User: The target is a transposase from Pseudomonadota, with the sequence: MTFLTEEQRIRLLANGAARAHGETVDPLPVVKLYTLDAGAAWLLTELDAEGDKAFGLCDAGTGSPELGQVSLSALEGVRGPRGMRIVADPHFKPRQPLSGYLADAQRDGSIND

The starting antibody Fv, numbered sequentially along its heavy (HC) and light (LC) chains, is: VH: QVQLQESGPGLVKPSETLSLTCTVSGFSLSFFQGHWVRQAPGKGLEWLGVILSKDNTDYNTPFTSRLTISVDTSKNQFSLKLSSVTAADTAVYYCARHVSPGFVHWGQGTLVTVSS VL: EIVLTQSPDFQSVTPKEKVTITCRASQSVGRKLHWYQQKPDQSPKLLIKHASRLLSGIPSRFSGSGSGTDFTLTINSLEAEDAATYYCQQTFKAQWTFGQGTKLEIK

Backbone model:
Amino acid sequence: MTFLTEEQRIRLLANGAARAHGETVDPLPVVKLYTLDAGAAWLLTELDAEGDKAFGLCDAGTGSPELGQVSLSALEGVRGPRGMRIVADPHFKPRQPLSGYLADAQRDGSIND
Amino acid sequence: QVQLQESGPGLVKPSETLSLTCTVSGFSLSFFQGHWVRQAPGKGLEWLGVILSKDNTDYNTPFTSRLTISVDTSKNQFSLKLSSVTAADTAVYYCARHVSPGFVHWGQGTLVTVSS
Amino acid sequence: EIVLTQSPDFQSVTPKEKVTITCRASQSVGRKLHWYQQKPDQSPKLLIKHASRLLSGIPSRFSGSGSGTDFTLTINSLEAEDAATYYCQQTFKAQWTFGQGTKLEIK
């Protein structure tokens, strides 16, 4: 199981490497993950060198979207309360940097993509 | 150009299974949210359920015991089966593709009448 | 379940009037509230996504506003072709739900 295309993985790794080397950027989110039955979503910008810990805007469906880290392998195992799995949104097209999405989400109580 | 087309019998007898197929063109089902929505004559829209991938489904609560939504990516199709139908299941059935946010692509709808 | 309640259920309208339709959610849906138009014997058509974002090709006389629980669809100068049934929909949490609909007819 994989959430990422090769292009997305390369871009996420590049963003993660830039941050690990002390570069501060506010990148566009690369991929959106979500599940319908929990109302949860993740806008991811970075991936660690191991290729499993992703960083981005996380919304667990509880009204408190926040920046954070998630394990992609752990997300593959997640099932929502009605048994739905997390999937990537193939139609996600970022319209602003991650900081803009964070500001919108803090105002709205949910990710506004 | 994405198109969705519902197909299946327009008449179903009470207690039998309503079976519909949505054929998708211009788009691969590997990256697809497939929804079924129905509308009884003169009534509003009712969301039935969604399939995101094989066995990754959710159904509107009243239908959980009777509804199965499935996908065949090799044929670019997803399907609806509603068992034990009654006259109350007479409706226009739509398949729809979610493009975040909202349902941007709809089939034309197919009327299914439940009558003996 | 998030219940969406539209108001009014029905309105008889005159061309060129400003028309306002409301949708109230039983709990906050943020801005994940969308508006559809459905003309007789046609599939629903998405007009506005994310509370206020007008889809390409939709006339600018349509607008939407709101967040949280209270949302409004406005038609600034009604045209005869706008006679239709309008539905709100939330996609904040499954199970996704529609409002009961608002039917607009020309006087």

Expert: All structures and binding outcomes here are computed predictions, not measurements.

User: Would HC Asp58Ser with HC Tyr59Ala strengthen the binder's grip?

Expert: No, the predicted grip weakens. HC Asp58 forms a salt bridge with target Arg82 and packs against target Met84, while the HC Tyr59 backbone hydrogen-bonds to the same arginine. The variant cannot be placed reliably. Losing the charge pair is a plausible cause, though either replacement could contribute.

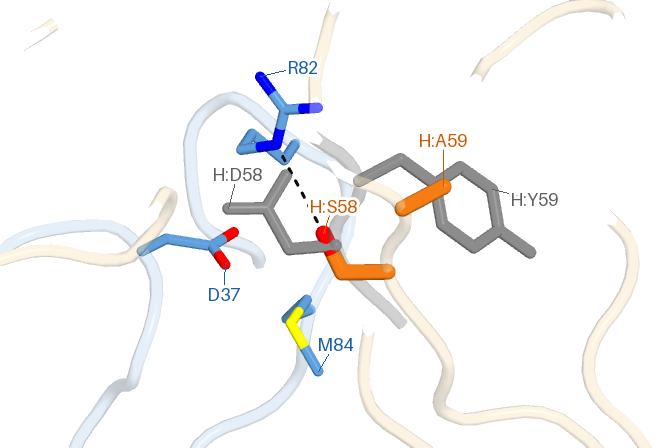
HC Asp58Ser and Tyr59Ala near target Arg82 and Met84, with old side chains gray, new ones orange and target residues blue. The close-ups each come from a single predicted structure, whose polar contacts are dashed; the text follows the consensus of the predictions, so the two can differ.

User: What's the binding outcome of HC Phe32Trp with HC Leu52Asn?

Expert: A predicted reduction. HC Phe32 only grazes target Pro90, but HC Leu52 rests against target Leu36, Met84 and Val87. Polar asparagine probably suits that hydrophobic patch poorly, although the new arrangement is uncertain and the tryptophan may also matter.

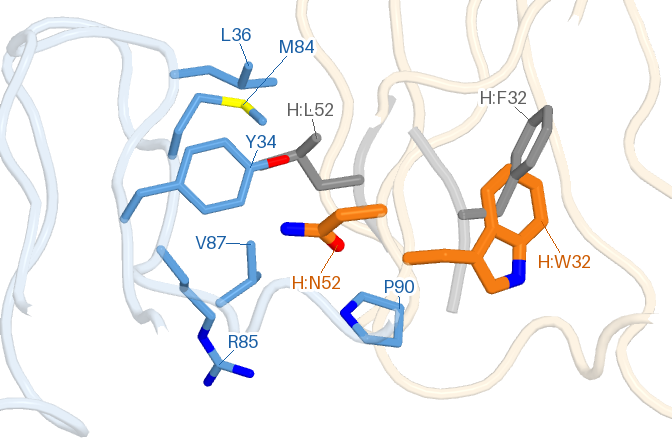
HC Phe32Trp and Leu52Asn with target Leu36, Met84, Val87 and Pro90.

User: Does LC Gly30Phe with LC Arg31Lys push affinity up or down?

Expert: Up, in the prediction, making this the new baseline. In CDR-L1, glycine offers almost no contact, whereas phenylalanine covers target Gly63, Gly109 and Ser110. Lysine keeps arginine's packing against target Asp108 and adds a salt bridge, despite lying near target Arg107. Added surface and charge pairing may both help.

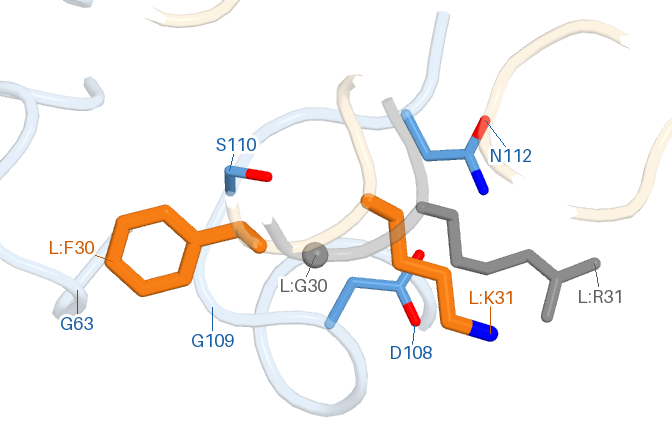
LC Gly30Phe and Arg31Lys with target Gly63, Asp108, Gly109 and Ser110.

User: After HC Val99Tyr, does the antibody bind more or less avidly?

Expert: Apparently neither; modelled binding looks unchanged, so valine stays. Both side chains lean on target His91 from CDR-H3, and the larger ring finds no additional partner.

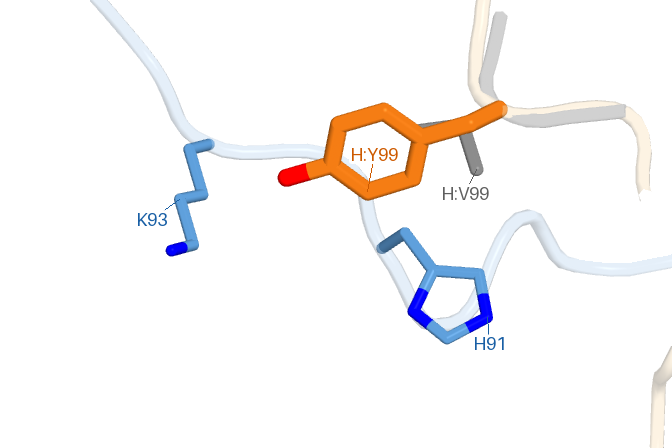
HC Val99Tyr near target His91 and Lys93.

User: Could LC Lys31Tyr give a tighter hold?

Expert: No, the predicted hold stays similar, and lysine remains. Tyrosine packs against target Asp108 without the salt bridge, while contacts elsewhere come and go. This suggests that the bridge is dispensable.

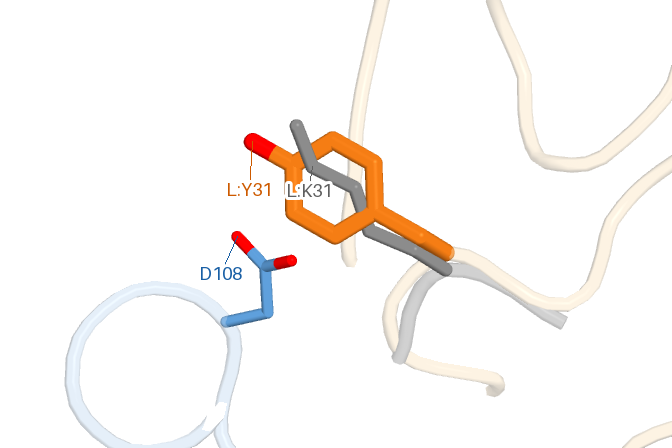
LC Lys31Tyr beside target Asp108.

User: Would LC Trp96Asn strengthen the grip?

Expert: No, it greatly weakens the predicted grip. This CDR-L3 tryptophan presses against target Leu36, and with asparagine no dependable binding arrangement emerges. A small polar amide probably cannot replace the broad ring covering that leucine.

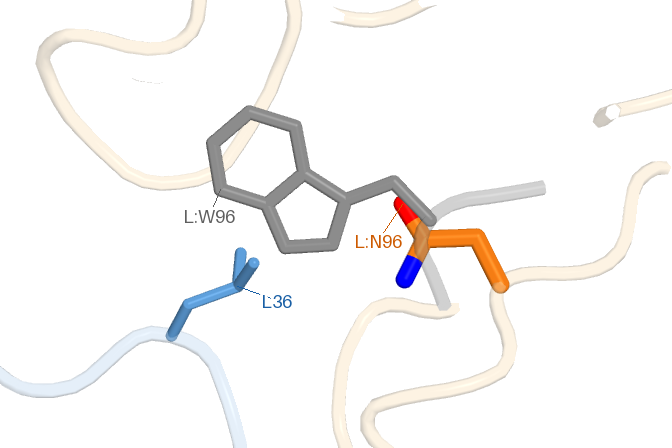
LC Trp96Asn beside target Leu36.

User: What's the outcome of HC Leu29Asp?

Expert: A predicted improvement, which joins the baseline. Leucine has no consistent target contact, and aspartate only brushes target His91. Nearby, HC Phe32 gains packing against target Tyr34 and Asp89, while HC Phe31 and Ser100 lose contacts. CDR-H1 may settle differently, but direct contacts do not explain the gain.

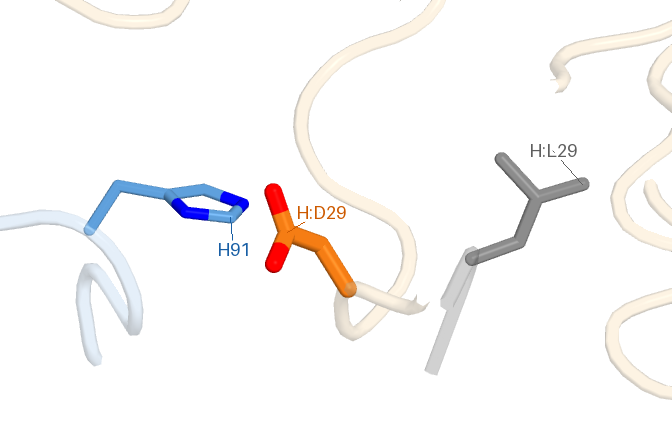
HC Leu29Asp near target His91, with the old binder laid onto the new pose.

User: I'd welcome your opinion on whether HC Asp58Trp with LC Lys93His moves affinity up or down.

Expert: Sharply down, by prediction. Tryptophan cannot keep the aspartate's salt bridge to target Arg82, while LC Lys93 only skims target Leu36, Ala38 and Gly61. The new contacts are uncertain. Both steps removing HC Asp58 fare worse, suggesting that its charge matters, though neither isolates it.

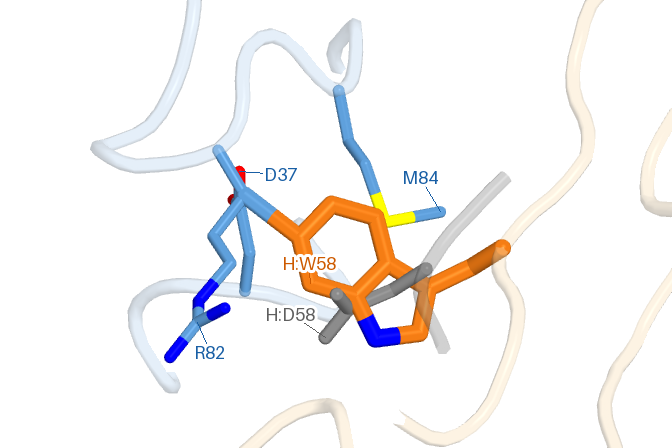
HC Asp58Trp near target Asp37, Arg82 and Met84.

User: After HC Val50Tyr with HC Thr57Trp, is binding more or less avid?

Expert: Far less avid, the prediction suggests. HC Val50 sits against target Leu36, and HC Thr57 hardly reaches target Met84. Two large rings may crowd this patch, but there is no trustworthy structure to confirm it.

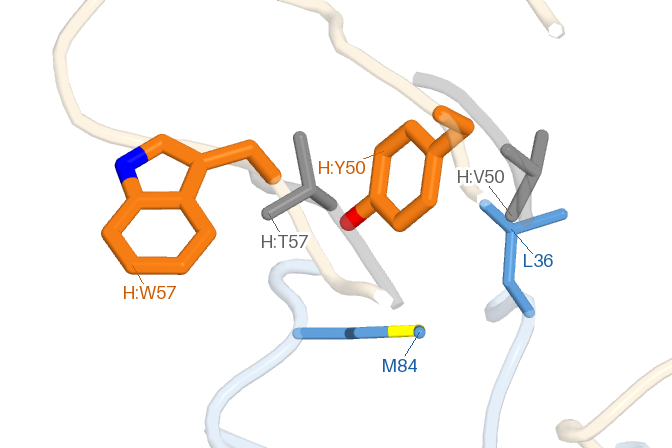
HC Val50Tyr and Thr57Trp near target Leu36 and Met84.

User: Could HC Val50Trp with HC Leu52Ile tighten the hold?

Expert: No, a much looser hold is expected. Both original residues contact target Leu36, and HC Leu52 also meets target Tyr34, Met84 and Val87. The variant's placement is unresolved. Since both replacements are hydrophobic, shape seems the likelier problem: excess bulk at HC position 50, altered branching at 52, or both.

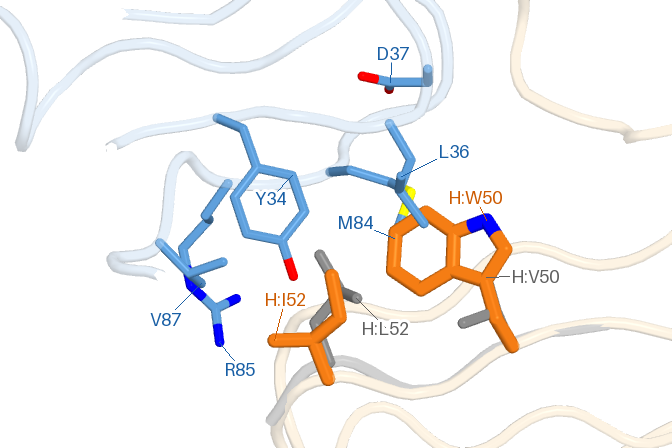
HC Val50Trp and Leu52Ile laid onto the earlier pose, near target Tyr34, Leu36, Met84 and Val87.

User: Would LC His50Asn strengthen binding?

Expert: No, computed binding stays roughly where it is, so histidine remains. Asparagine preserves the hydrogen bond from CDR-L2 to target Asn112 but loses the ring's packing, which apparently contributes little.

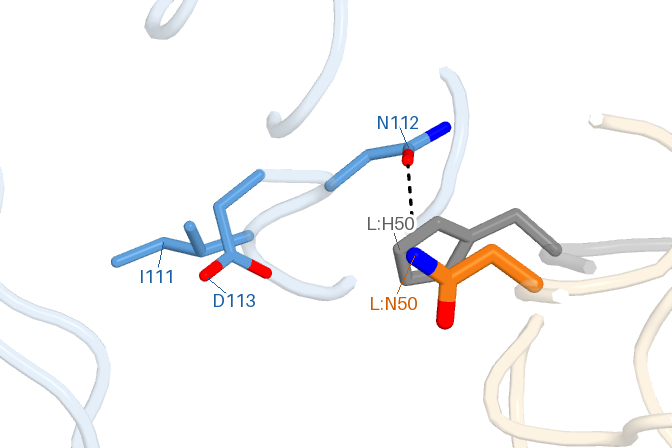
LC His50Asn near target Ile111, Asn112 and Asp113.

User: What does LC Ala94Thr do to binding?

Expert: It brings a predicted improvement and is carried forward. Both residues pack against target Leu36 and make a backbone-to-backbone hydrogen bond with it. Threonine may fill the space better, but the contacts leave the gain unexplained, especially as HC Phe32 loses packing.

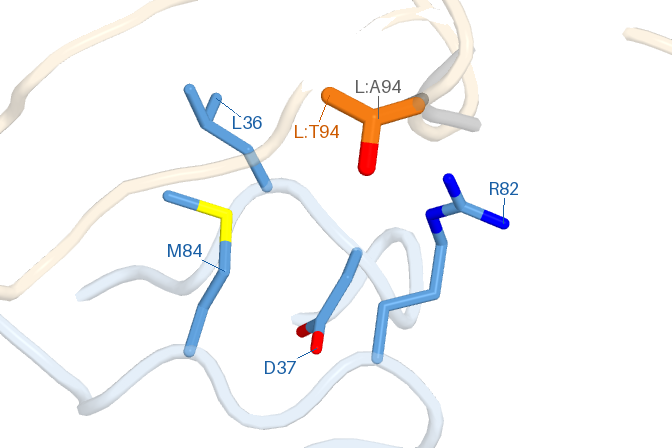
LC Ala94Thr near target Leu36, Asp37, Arg82 and Met84.

User: Does LC Leu55Glu push affinity up or down?

Expert: Neither direction, in the prediction, so the baseline stands. Neither side chain steadily reaches the target from CDR-L2. A hydrogen bond appears between HC Asp29 and target His91, without evident benefit.

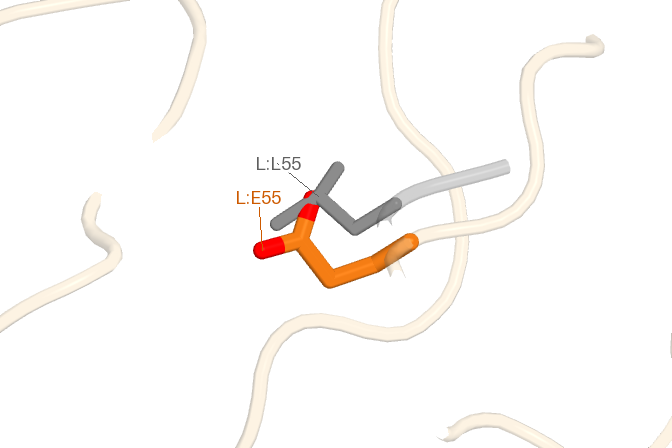
LC Leu55Glu, with no target residue close enough to draw.

User: After LC Arg53Glu with LC Gln95Pro, does it bind more or less avidly?

Expert: More avidly, as modelled, and both enter the baseline. LC Arg53 hydrogen-bonds to target Asn112 and the Asp113 backbone, but lies near the similarly charged target Arg95. Glutamate makes no lasting contact, and LC His50 also loses its hydrogen bond. Proline retains glutamine's packing against target Arg82. Reduced repulsion or a stiffer CDR-L3 could outweigh the lost bonds; this step cannot separate them.

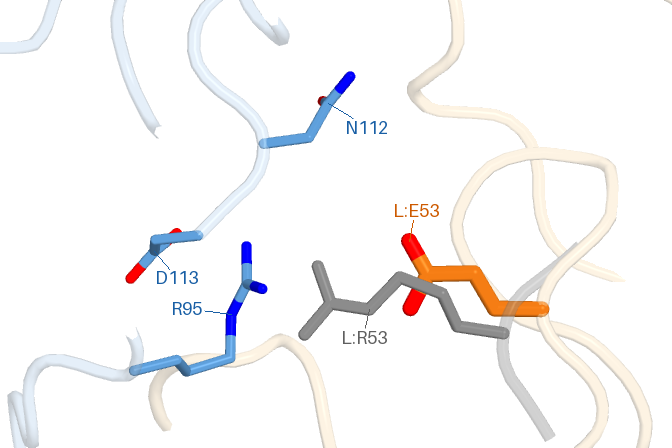
LC Arg53Glu with target Arg95, Asn112 and Asp113.

User: Could LC Phe92Arg give a tighter hold?

Expert: No, the expected hold is similar, and phenylalanine stays. Its packing against target Gly39 and Gly61 gives way to a hydrogen bond with the Gly61 backbone, while LC Lys93 loses packing against target Ala38. The exchange appears roughly even.

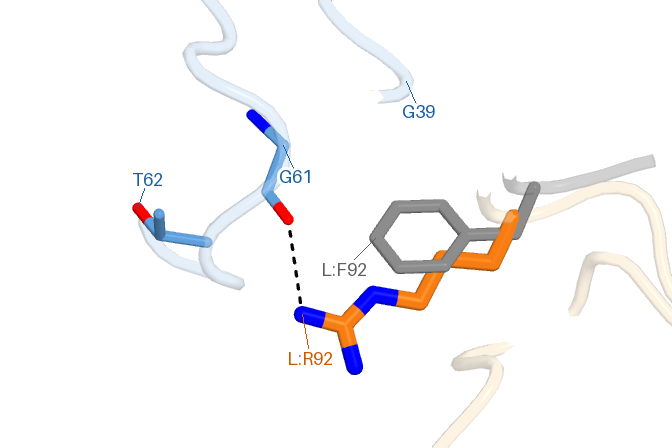
LC Phe92Arg near target Gly39, Gly61 and Thr62.

User: Would HC Phe32Asp with HC His98Met strengthen the grip?

Expert: No, predicted binding stays about level, so neither is kept. Where phenylalanine lightly touches target Pro90 and His91, aspartate packs against both and hydrogen-bonds to target Tyr34 and His91. However, it approaches negatively charged target Asp89, and HC Arg97 loses its bond to target His91, possibly cancelling the gains. Neither residue at HC position 98 makes steady contact.

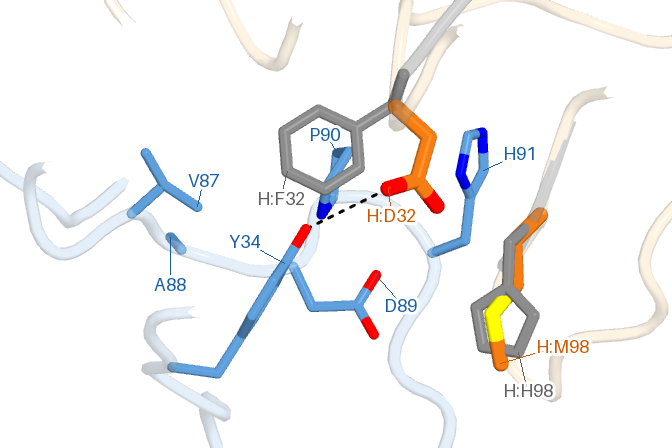
HC Phe32Asp and His98Met with target Tyr34, Asp89, Pro90 and His91.

User: What's the binding outcome of HC Ser30Gly?

Expert: No meaningful predicted shift, so serine stays. Its glancing contact with target His91 becomes a hydrogen bond from the glycine backbone. Greater loop flexibility might offset that bond.

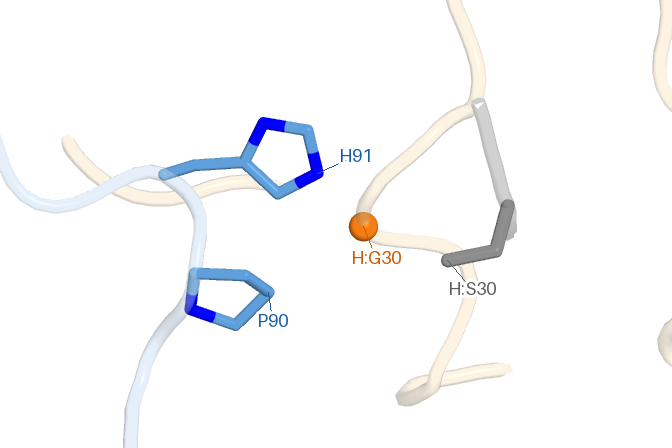
HC Ser30Gly near target Pro90 and His91, with the old binder laid onto the new pose.

User: Which design is best overall?

Expert: The baseline carrying HC Leu29Asp and LC Gly30Phe, Arg31Lys, Arg53Glu, Ala94Thr and Gln95Pro. Its predicted binding is far better than the starting design's, and its interface is modelled with confidence.

Its sequence is: VH: QVQLQESGPGLVKPSETLSLTCTVSGFSDSFFQGHWVRQAPGKGLEWLGVILSKDNTDYNTPFTSRLTISVDTSKNQFSLKLSSVTAADTAVYYCARHVSPGFVHWGQGTLVTVSS VL: EIVLTQSPDFQSVTPKEKVTITCRASQSVFKKLHWYQQKPDQSPKLLIKHASELLSGIPSRFSGSGSGTDFTLTINSLEAEDAATYYCQQTFKTPWTFGQGTKLEIK

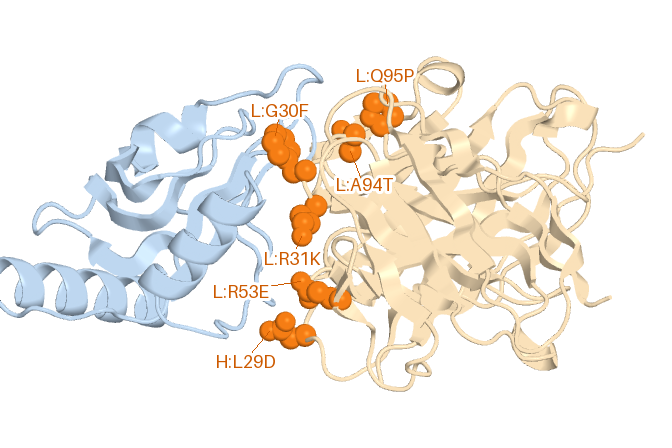
The final complex, with the target pale blue, the binder pale orange and side chains that differ from the start as orange spheres.

User: What does this target want from a binder?

Expert: The predictions favor a closely fitted, largely hydrophobic surround for target Leu36: a large aromatic at LC 96, compact valine at HC 50, leucine at HC 52 and threonine at LC 94. Beside it, they favor acidic HC Asp58 against target Arg82. HC Gln33 hydrogen-bonds to target Tyr34, and CDR-H2 to target Arg85, though these residues are untested.

On the light chain, they favor aromatic Phe30 over target Gly63, Gly109 and Ser110, together with lysine or tyrosine at LC 31 against target Asp108. They also prefer the LC Glu53 and Pro95 pair, which removes a positive charge near target Arg95, and HC Asp29, whose benefit seems indirect.

They argue against a small polar residue at LC 96 and, on evidence from paired replacements, against bulky rings at HC 50 or giving up HC Leu52 or Asp58. Extra hydrogen bonds around target His91 bring no clear predicted gain.